# Designing a minibinder for a bulb-type lectin domain

A tyrosine, with a flat ring for packing and a hydroxyl for hydrogen bonding, sits on a strand of our target, a bulb-type lectin domain-containing protein from Chitinophagaceae. What should a 65-residue helical binder offer such a surface? All structures and binding outcomes here are computed, with no experimental measurement behind them.

Target: MKQLLFLLCITLSIQVFAQSPPRIRVPGSSPEEQMAKRQGFFKAGTSFTKGQRYYSEDNRYCFIWQEDGNLVVYKMNGKKFNAVWNAGTAGKATKTCVFQRDGNLVLYDFTNKPIWNAFTDNLNKARAKGNKGDLFFPSGSKPYMVMQNDGNLVIYAVSYPGTGSTRWASDSYEKNN

Starting binder: MSEKEKEFKDRVKHIVKLFKEGKTTMAQLQVLHLVDSFKDDPKLKGKAEAAKKWLDEEIEKAKKQ

In silico complex, binder last:
């Protein structure tokens, strides 16, 4: 009985003030969805469009999966642009470029074979420095990818509370700007 | 101080440290998770949102420098 009376009171108030402004509060957006609304931020599960530029928030950098099959980060300067990093896949037949739910960024060929991926790139960089490295995303962490204003393209592993690490980076950050 | 209040203060200190170290993107990610973690805490919700507002404002100031 109390819930029915309460619902009737709410219904009558809503009916009388049907023209009332809607509530401002937006329910339920996850941190991932809220972050992905910002330019340069990408949630896991994003497939990128070939030829599309994906800009940093300040528009000074973009990454692009090019028609030639390369994945490139450019520094923008008006209509001019300089490559500051690339995956080394120019001339390769690439079918998809995806930031996967497992936190990897992958270029696949037309047989769905990975021809470049961030986890292997990170492992190779570690081994070049004499470190063991690994191919795995940290357990319990959430992946985020960002085209940063400093020119670095980064995959983060973020855990709760308050910890996180860089899982992969293009390492194309600005040194003297 | 409760265990939740200690966690909150430690996370805010970490966010500030990240920002001061130039790790702006990680600070942004962590403050979004801070707000989410405390969204149902009547004592700490407003403080978490204030931390996010503070960080957003500091980032805007840094762009104008």
């Amino acid at each position: 009985m109390k819930q029915l009376l309460f619902l009737l009171c709410i219904t009558l108030s809503i009916q009388v003030f049907a023209q009332s402004p809607p509530r401002i509060r937006v329910p339920g957006s996850s941190p991932e969805e809220q972050m992905a609304k910002r330019q340069g931020f990408f949630k896991a599960g994003t497939s990128f469009t070939k030829g599309q530029r994906y800009y940093s928030e300040d528009n000074r950098y973009c990454f692009i999966w090019q028609e030639d099959g390369n994945l490139v980060v450019y520094k923008m300067n008006g209509k001019k642009f300089n490559a500051v990093w690339n995956a080394g896949t120019a001339g390769k037949a690439t079918k998809t470029c995806v930031f996967q739910r497992d936190g990897n960024l992958v270029l696949y060929d037309f047989t769905n074979k990975p021809i470049w991926n961030a986890f292997t790139d990170n492992l190779n960089k570690a081994r070049a420095k004499g470190n063991k490295g690994d191919l795995f995303f940290p357990s319990g962490s959430k992946p985020y990818m960002v085209m940063q204003n400093d020119g670095n393209l980064v995959i983060y592993a973020v855990s709760y509370p308050g910890t996180g690490s860089t899982r992969w980076a293009s390492d194309s950050y600005e040194k003297n700007n | 101080m409760s265990e939740k209040e200690k966690e909150f203060k430690d996370r805010v200190k970490h966010i500030v440290k990240l920002f001061k170290e130039g790790k702006t993107t990680m600070a942004q990610l962590q403050v979004l998770h801070l707000v989410d973690s405390f969204k149902d805490d009547p004592k700490l919700k407003g403080k978490a949102e204030a931390a996010k507002k503070w960080l957003d404002e500091e980032i805007e100031k840094a762009k104008k420098q």

## E7K, Q28M, L29K

Problem: What happens with E7K in binder helix 1 and Q28M and L29K in helix 2?

Solution: The design scores below the start. It adds positive charge, but neither version has a reliable pose, so contacts cannot explain why.

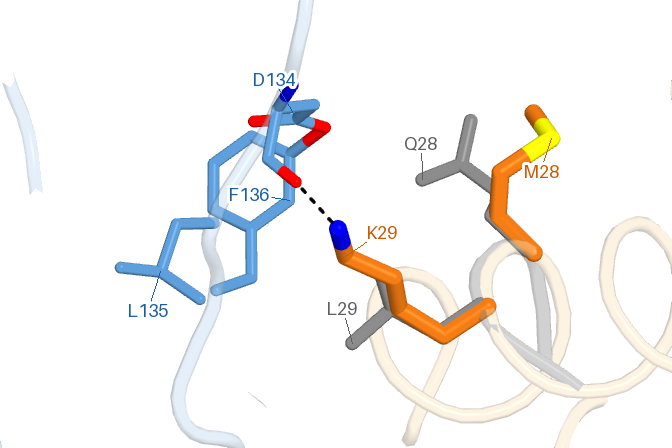
L29K and Q28M with target Asp134, Leu135 and Phe136, showing old side chains in gray, new ones in orange and the target in blue. Only one of the repeated predictions is pictured each time, with dashes for its possible hydrogen bonds; some don't hold up in repeat predictions, and the text doesn't count them.

## R11K, L32H, D36E

Problem: How do the charge-preserving R11K and D36E fare alongside the polar L32H?

Solution: Predicted binding is reduced, and the binder's placement remains uncertain.

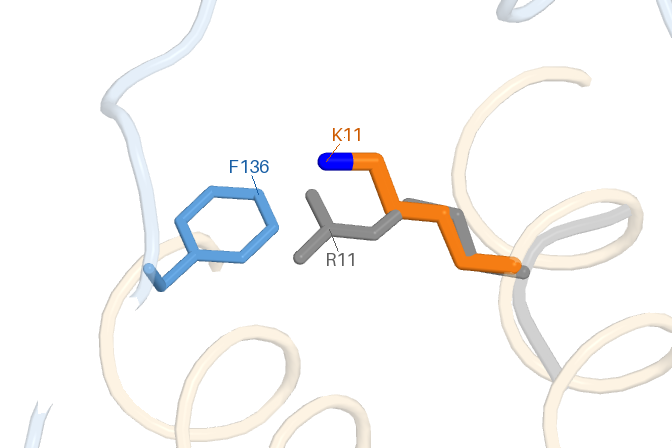
R11K with target Phe136.

## M26D, L29A, Q30K

Problem: What if helix 2 trades hydrophobic bulk for charge through M26D, L29A and Q30K?

Solution: This design underperforms in silico, with no dependable interface to interpret.

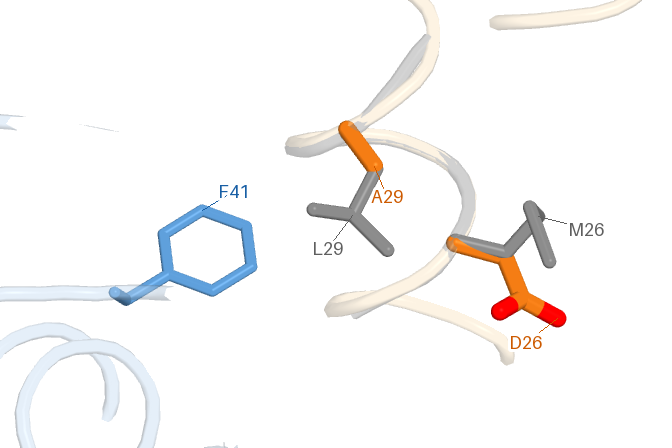
M26D and L29A with target Phe41.

## E7Y, L32E, K63L

Problem: What about one substitution per helix: E7Y, L32E and K63L?

Solution: The start scores above this design, whose pose is also unresolved.

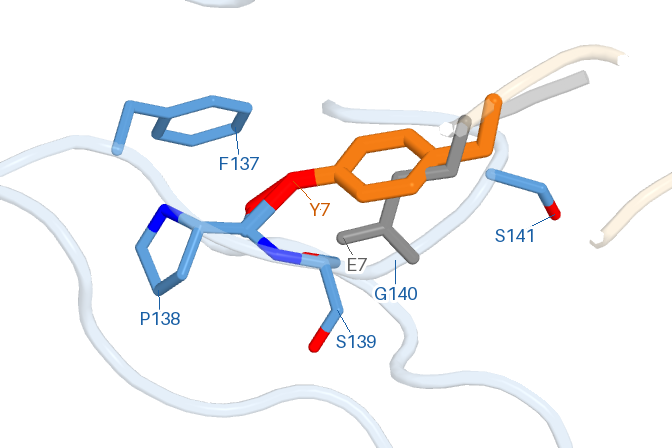
E7Y with target Phe137 through Ser141.

## T25I, Q30I, L32K

Problem: How does helix 2 take T25I, Q30I and L32K?

Solution: Predicted binding falls. The isoleucines add nonpolar surface, but no clear docking emerges.

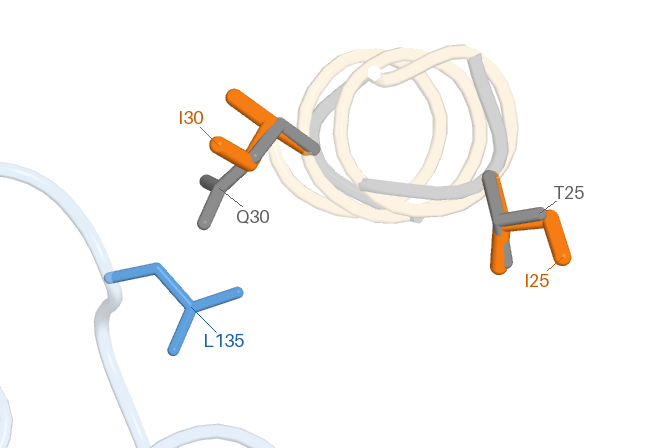
Q30I and T25I with target Leu135.

## L29M, L32G, K63H

Problem: What follows from L29M and L32G in helix 2, plus K63H in helix 3?

Solution: The design scores below the start. Glycine can loosen a helix, though without a trustworthy pose that is conjecture.

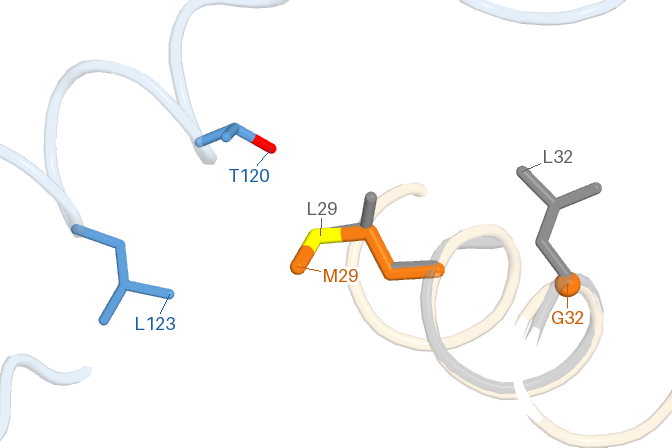
L29M and L32G with target Thr120 and Leu123.

## E7I, R11Y, Q30R

Problem: What do E7I and R11Y in helix 1 do together with Q30R?

Solution: They underperform in silico and leave the pose unsettled. The start is still the best design so far.

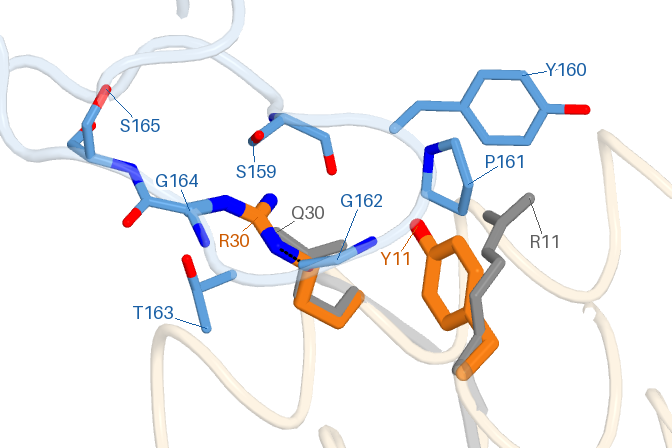
Q30R and R11Y with the target segment from Ser159 to Ser165.

## T25I, Q28R, K52F

Problem: What if T25I and Q28R in helix 2 accompany K52F in helix 3?

Solution: Predicted binding is greatly improved, and all three substitutions are carried forward. A credible pose appears, with binder Ile25 against target strand residues Val146, Gln148 and Tyr156. Binder Arg28 rests on target Met35 and Phe41 and forms a salt bridge with Glu57, despite the like charge of Arg38 nearby. Binder Phe52 covers Pro31, Gln34 and Met35 on a target helix.

Nonpolar packing plus a charge pair plausibly anchors the binder. No substitution can be credited alone, and T25I has already appeared in a lower-scoring combination.

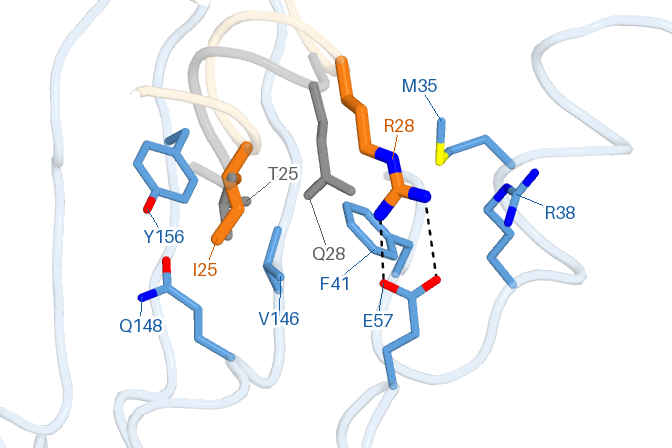
T25I and Q28R with target Met35, Arg38, Phe41, Glu57, Val146, Gln148 and Tyr156.

## R11L, V35W, D56Y

Problem: How do R11L, V35W and D56Y, one in each helix, affect the complex?

Solution: The design scores far below the best design so far. Binder Leu11 keeps arginine's contact with target Tyr160. Binder Trp35 reaches beyond valine's partner, target Pro31, to Met35 and a hydrogen bond with Glu32. However, binder Tyr56 merely leans on target Arg38, where aspartate made a salt bridge.

The pose shifts, and binder Ile25, Arg28 and Leu32 each lose some packing. Tryptophan's bulk and the missing charge are both plausible causes.

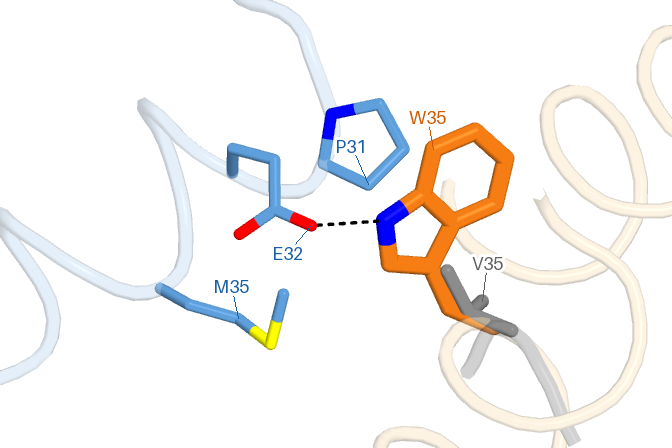
V35W with target Pro31, Glu32 and Met35.

## E7I, L29H, D36E

Problem: What comes of E7I in helix 1 with L29H and D36E in helix 2?

Solution: Predicted binding is sharply reduced, and the pose becomes unreliable. Previously, binder Glu7 touched target Tyr160, binder Asp36 paired with target Lys142, and binder Leu29 nestled among target Phe41, Tyr144, Tyr156 and Val158. Polar histidine probably suits that hydrophobic patch poorly, though its effect is not isolated.

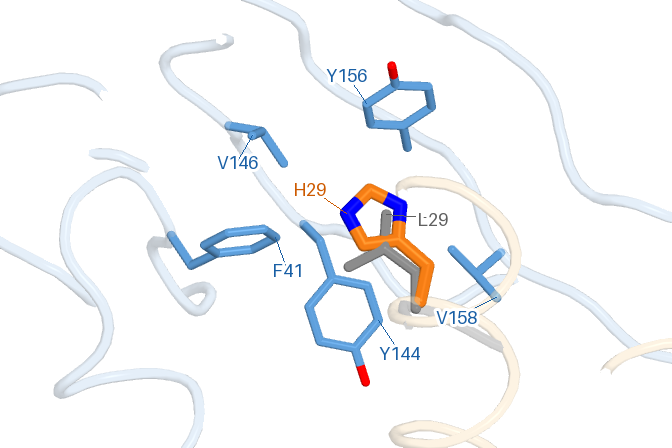
L29H with target Phe41, Tyr144, Val146, Tyr156 and Val158.

## R28Q, F52M, K63Y

Problem: What if R28Q restores the original glutamine while helix 3 takes F52M and K63Y?

Solution: The design underperforms in silico by a wide margin. Binder Arg28 and Lys63 both formed salt bridges with target Glu57, which their neutral replacements cannot do. Binder Met52 gives up phenylalanine's hold on the target helix. In the shifted pose, all three new side chains only graze the target.

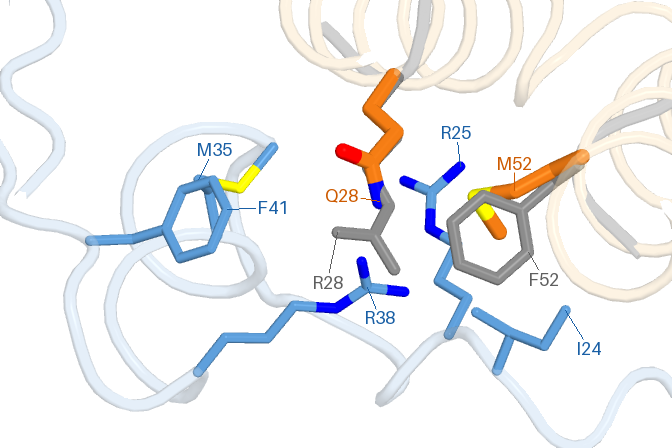
R28Q and F52M with target Ile24, Arg25, Met35, Arg38 and Phe41.

## M26P, Q30L, H33V

Problem: How does helix 2 respond to M26P, Q30L and H33V?

Solution: It scores below the best design so far. Binder Pro26 loses methionine's packing on target Tyr156. Binder Leu30 still touches target Val158 but cannot make glutamine's hydrogen bonds to the backbone of Ser159 and Thr163. Binder Val33 also keeps Val158 but drops histidine's contacts with target Lys142 and Ser159. This edge seems to favor longer, polar side chains.

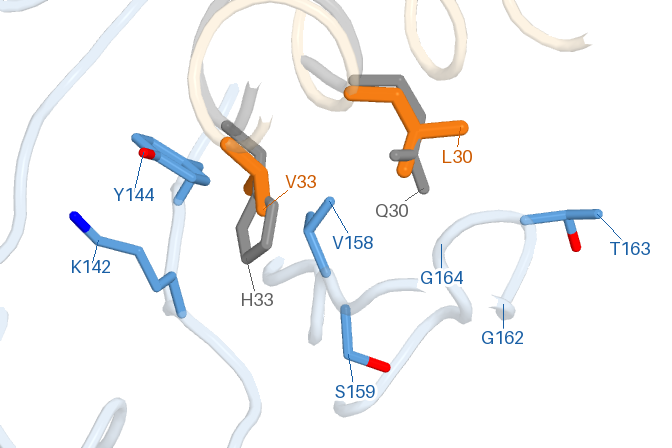
Q30L and H33V with target Lys142, Val158, Ser159 and Thr163.

## L29M, Q30W, L32V

Problem: What about L29M, Q30W and L32V in the middle of helix 2?

Solution: Predicted binding drops steeply, and no reliable pose survives. The substitutions alter binder Leu29 in the aromatic patch, Gln30 with its backbone hydrogen bonds, and Leu32, which lay on target Pro31, Glu32, Met35 and Tyr144. Shape probably matters here as well as hydrophobicity.

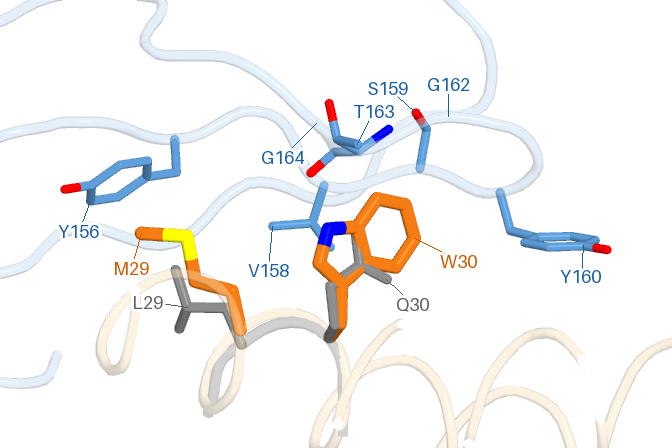
Q30W and L29M with target Tyr156, Val158, Ser159 and Thr163.

## M26F, R28Y, D56E

Problem: What do the aromatic M26F and R28Y do with the longer acid of D56E?

Solution: The design underperforms in silico. Binder Phe26 extends from target Tyr156 to Gly164 and Ser165, but binder Tyr28 rests on target Arg38, forfeiting the Glu57 salt bridge. Binder Glu56 pairs with target Arg25 instead of Arg38. As the pose shifts, binder Leu29 leaves target Phe41. These losses may outweigh the added packing.

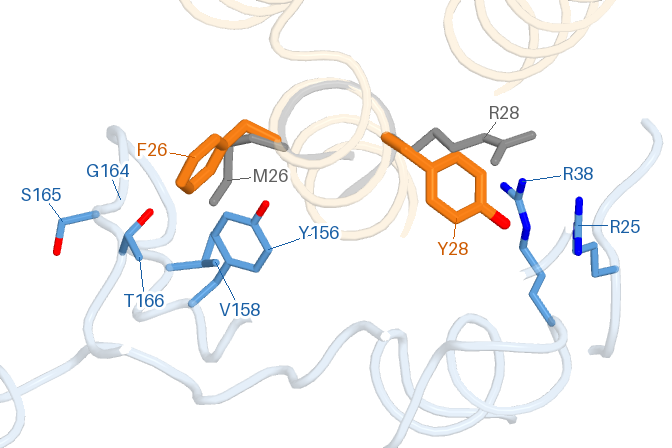
R28Y and M26F with target Arg25, Arg38, Tyr156, Gly164 and Ser165.

## M26Y, F52T, K53E

Problem: What happens when M26Y in helix 2 joins F52T and K53E in helix 3?

Solution: The design outperforms the best design so far in silico, and all three substitutions are kept. Binder Tyr26 retains methionine's contact with target Tyr156 and adds Thr163 and Gly164. Binder Thr52 exchanges phenylalanine's packing for hydrogen bonds with target Gln34 and, through backbone, Arg38. Binder Glu53 forms a salt bridge with target Lys37, where lysine had no steady partner.

The pose shifts: binder Gln30 gains a hydrogen bond to the target's Gly162 backbone, while binder Glu7, His14 and Ile25 lose some packing. Better polar matching may explain the gain, but the three contributions cannot be separated.

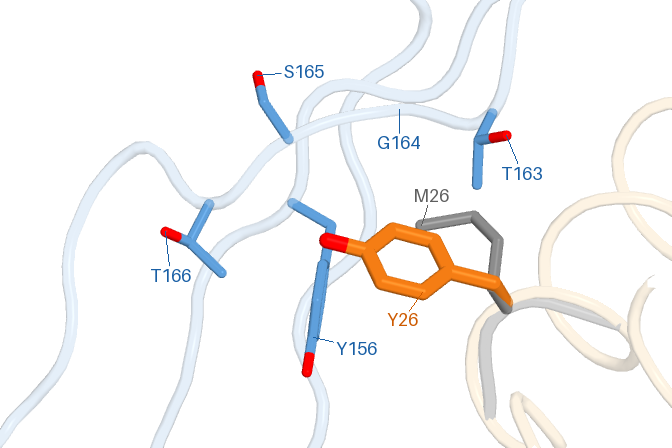
M26Y with target Tyr156, Thr163 and Gly164.

## E7N, L32Y, E49I

Problem: How do E7N, L32Y and E49I, spread across the three helices, compare?

Solution: Predicted binding is essentially unchanged, and the substitutions are not kept. Binder position 7 only brushes target Tyr160 either way. Binder Tyr32 keeps leucine's contacts with target Met35, Arg38 and Tyr144, trading Gln34 for Phe41. Binder Ile49 loses glutamate's hydrogen bond to the target's Ser29 backbone but adds packing on Gln34. The pose shifts, and gains and losses appear to cancel.

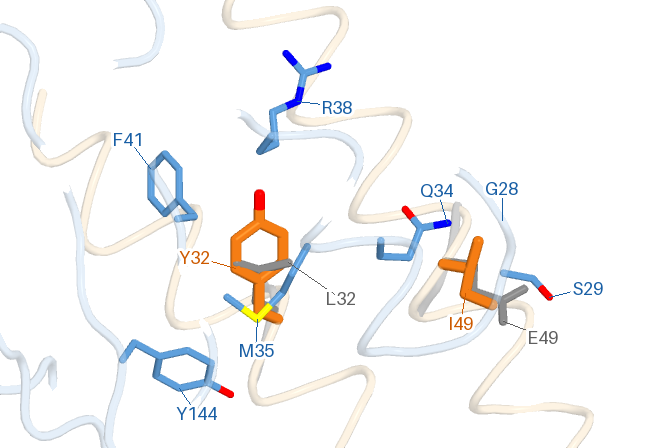
L32Y and E49I with target Ser29, Gln34, Met35, Arg38, Phe41 and Tyr144.

## What this target wants

The best design overall carries T25I, M26Y, Q28R, K52T and K53E. It scores far above the start and has a confidently predicted interface.

Final binder: MSEKEKEFKDRVKHIVKLFKEGKTIYARLQVLHLVDSFKDDPKLKGKAEAATEWLDEEIEKAKKQ

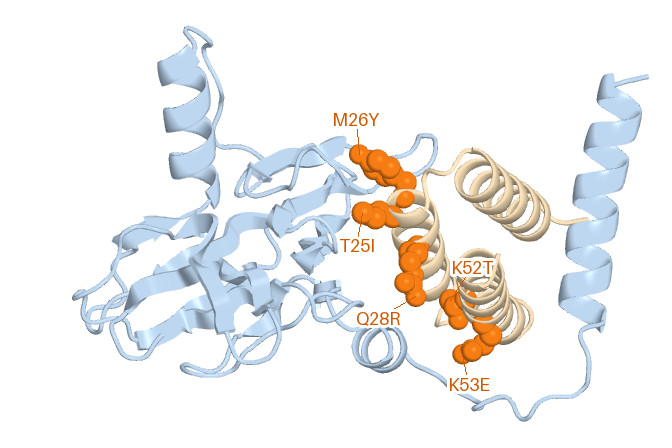
The whole final complex, with the target pale blue, the binder pale orange and side chains that differ from the start as orange spheres.

The predictions favor an interface centered on binder helix 2. Leucine at 29 fits the patch of target Phe41, Tyr144, Tyr156 and Val158, supported by isoleucine at 25 and tyrosine at 26 against Tyr156. Position 32 appears to accept leucine or tyrosine. At the edges, the favored design uses arginine at 28 for target Glu57, glutamine at 30 for the loop backbone, and histidine at 33 beside target Lys142.

In helix 3, the predictions favor threonine at 52 for hydrogen bonding, with glutamate at 53 and aspartate at 56 facing target Lys37 and Arg38. They disfavor combinations that remove the charge at 28 or 56, replace Leu29 or Gln30, put proline at 26 or add bulk at 35. Since every substitution comes in a group, these preferences remain inferences.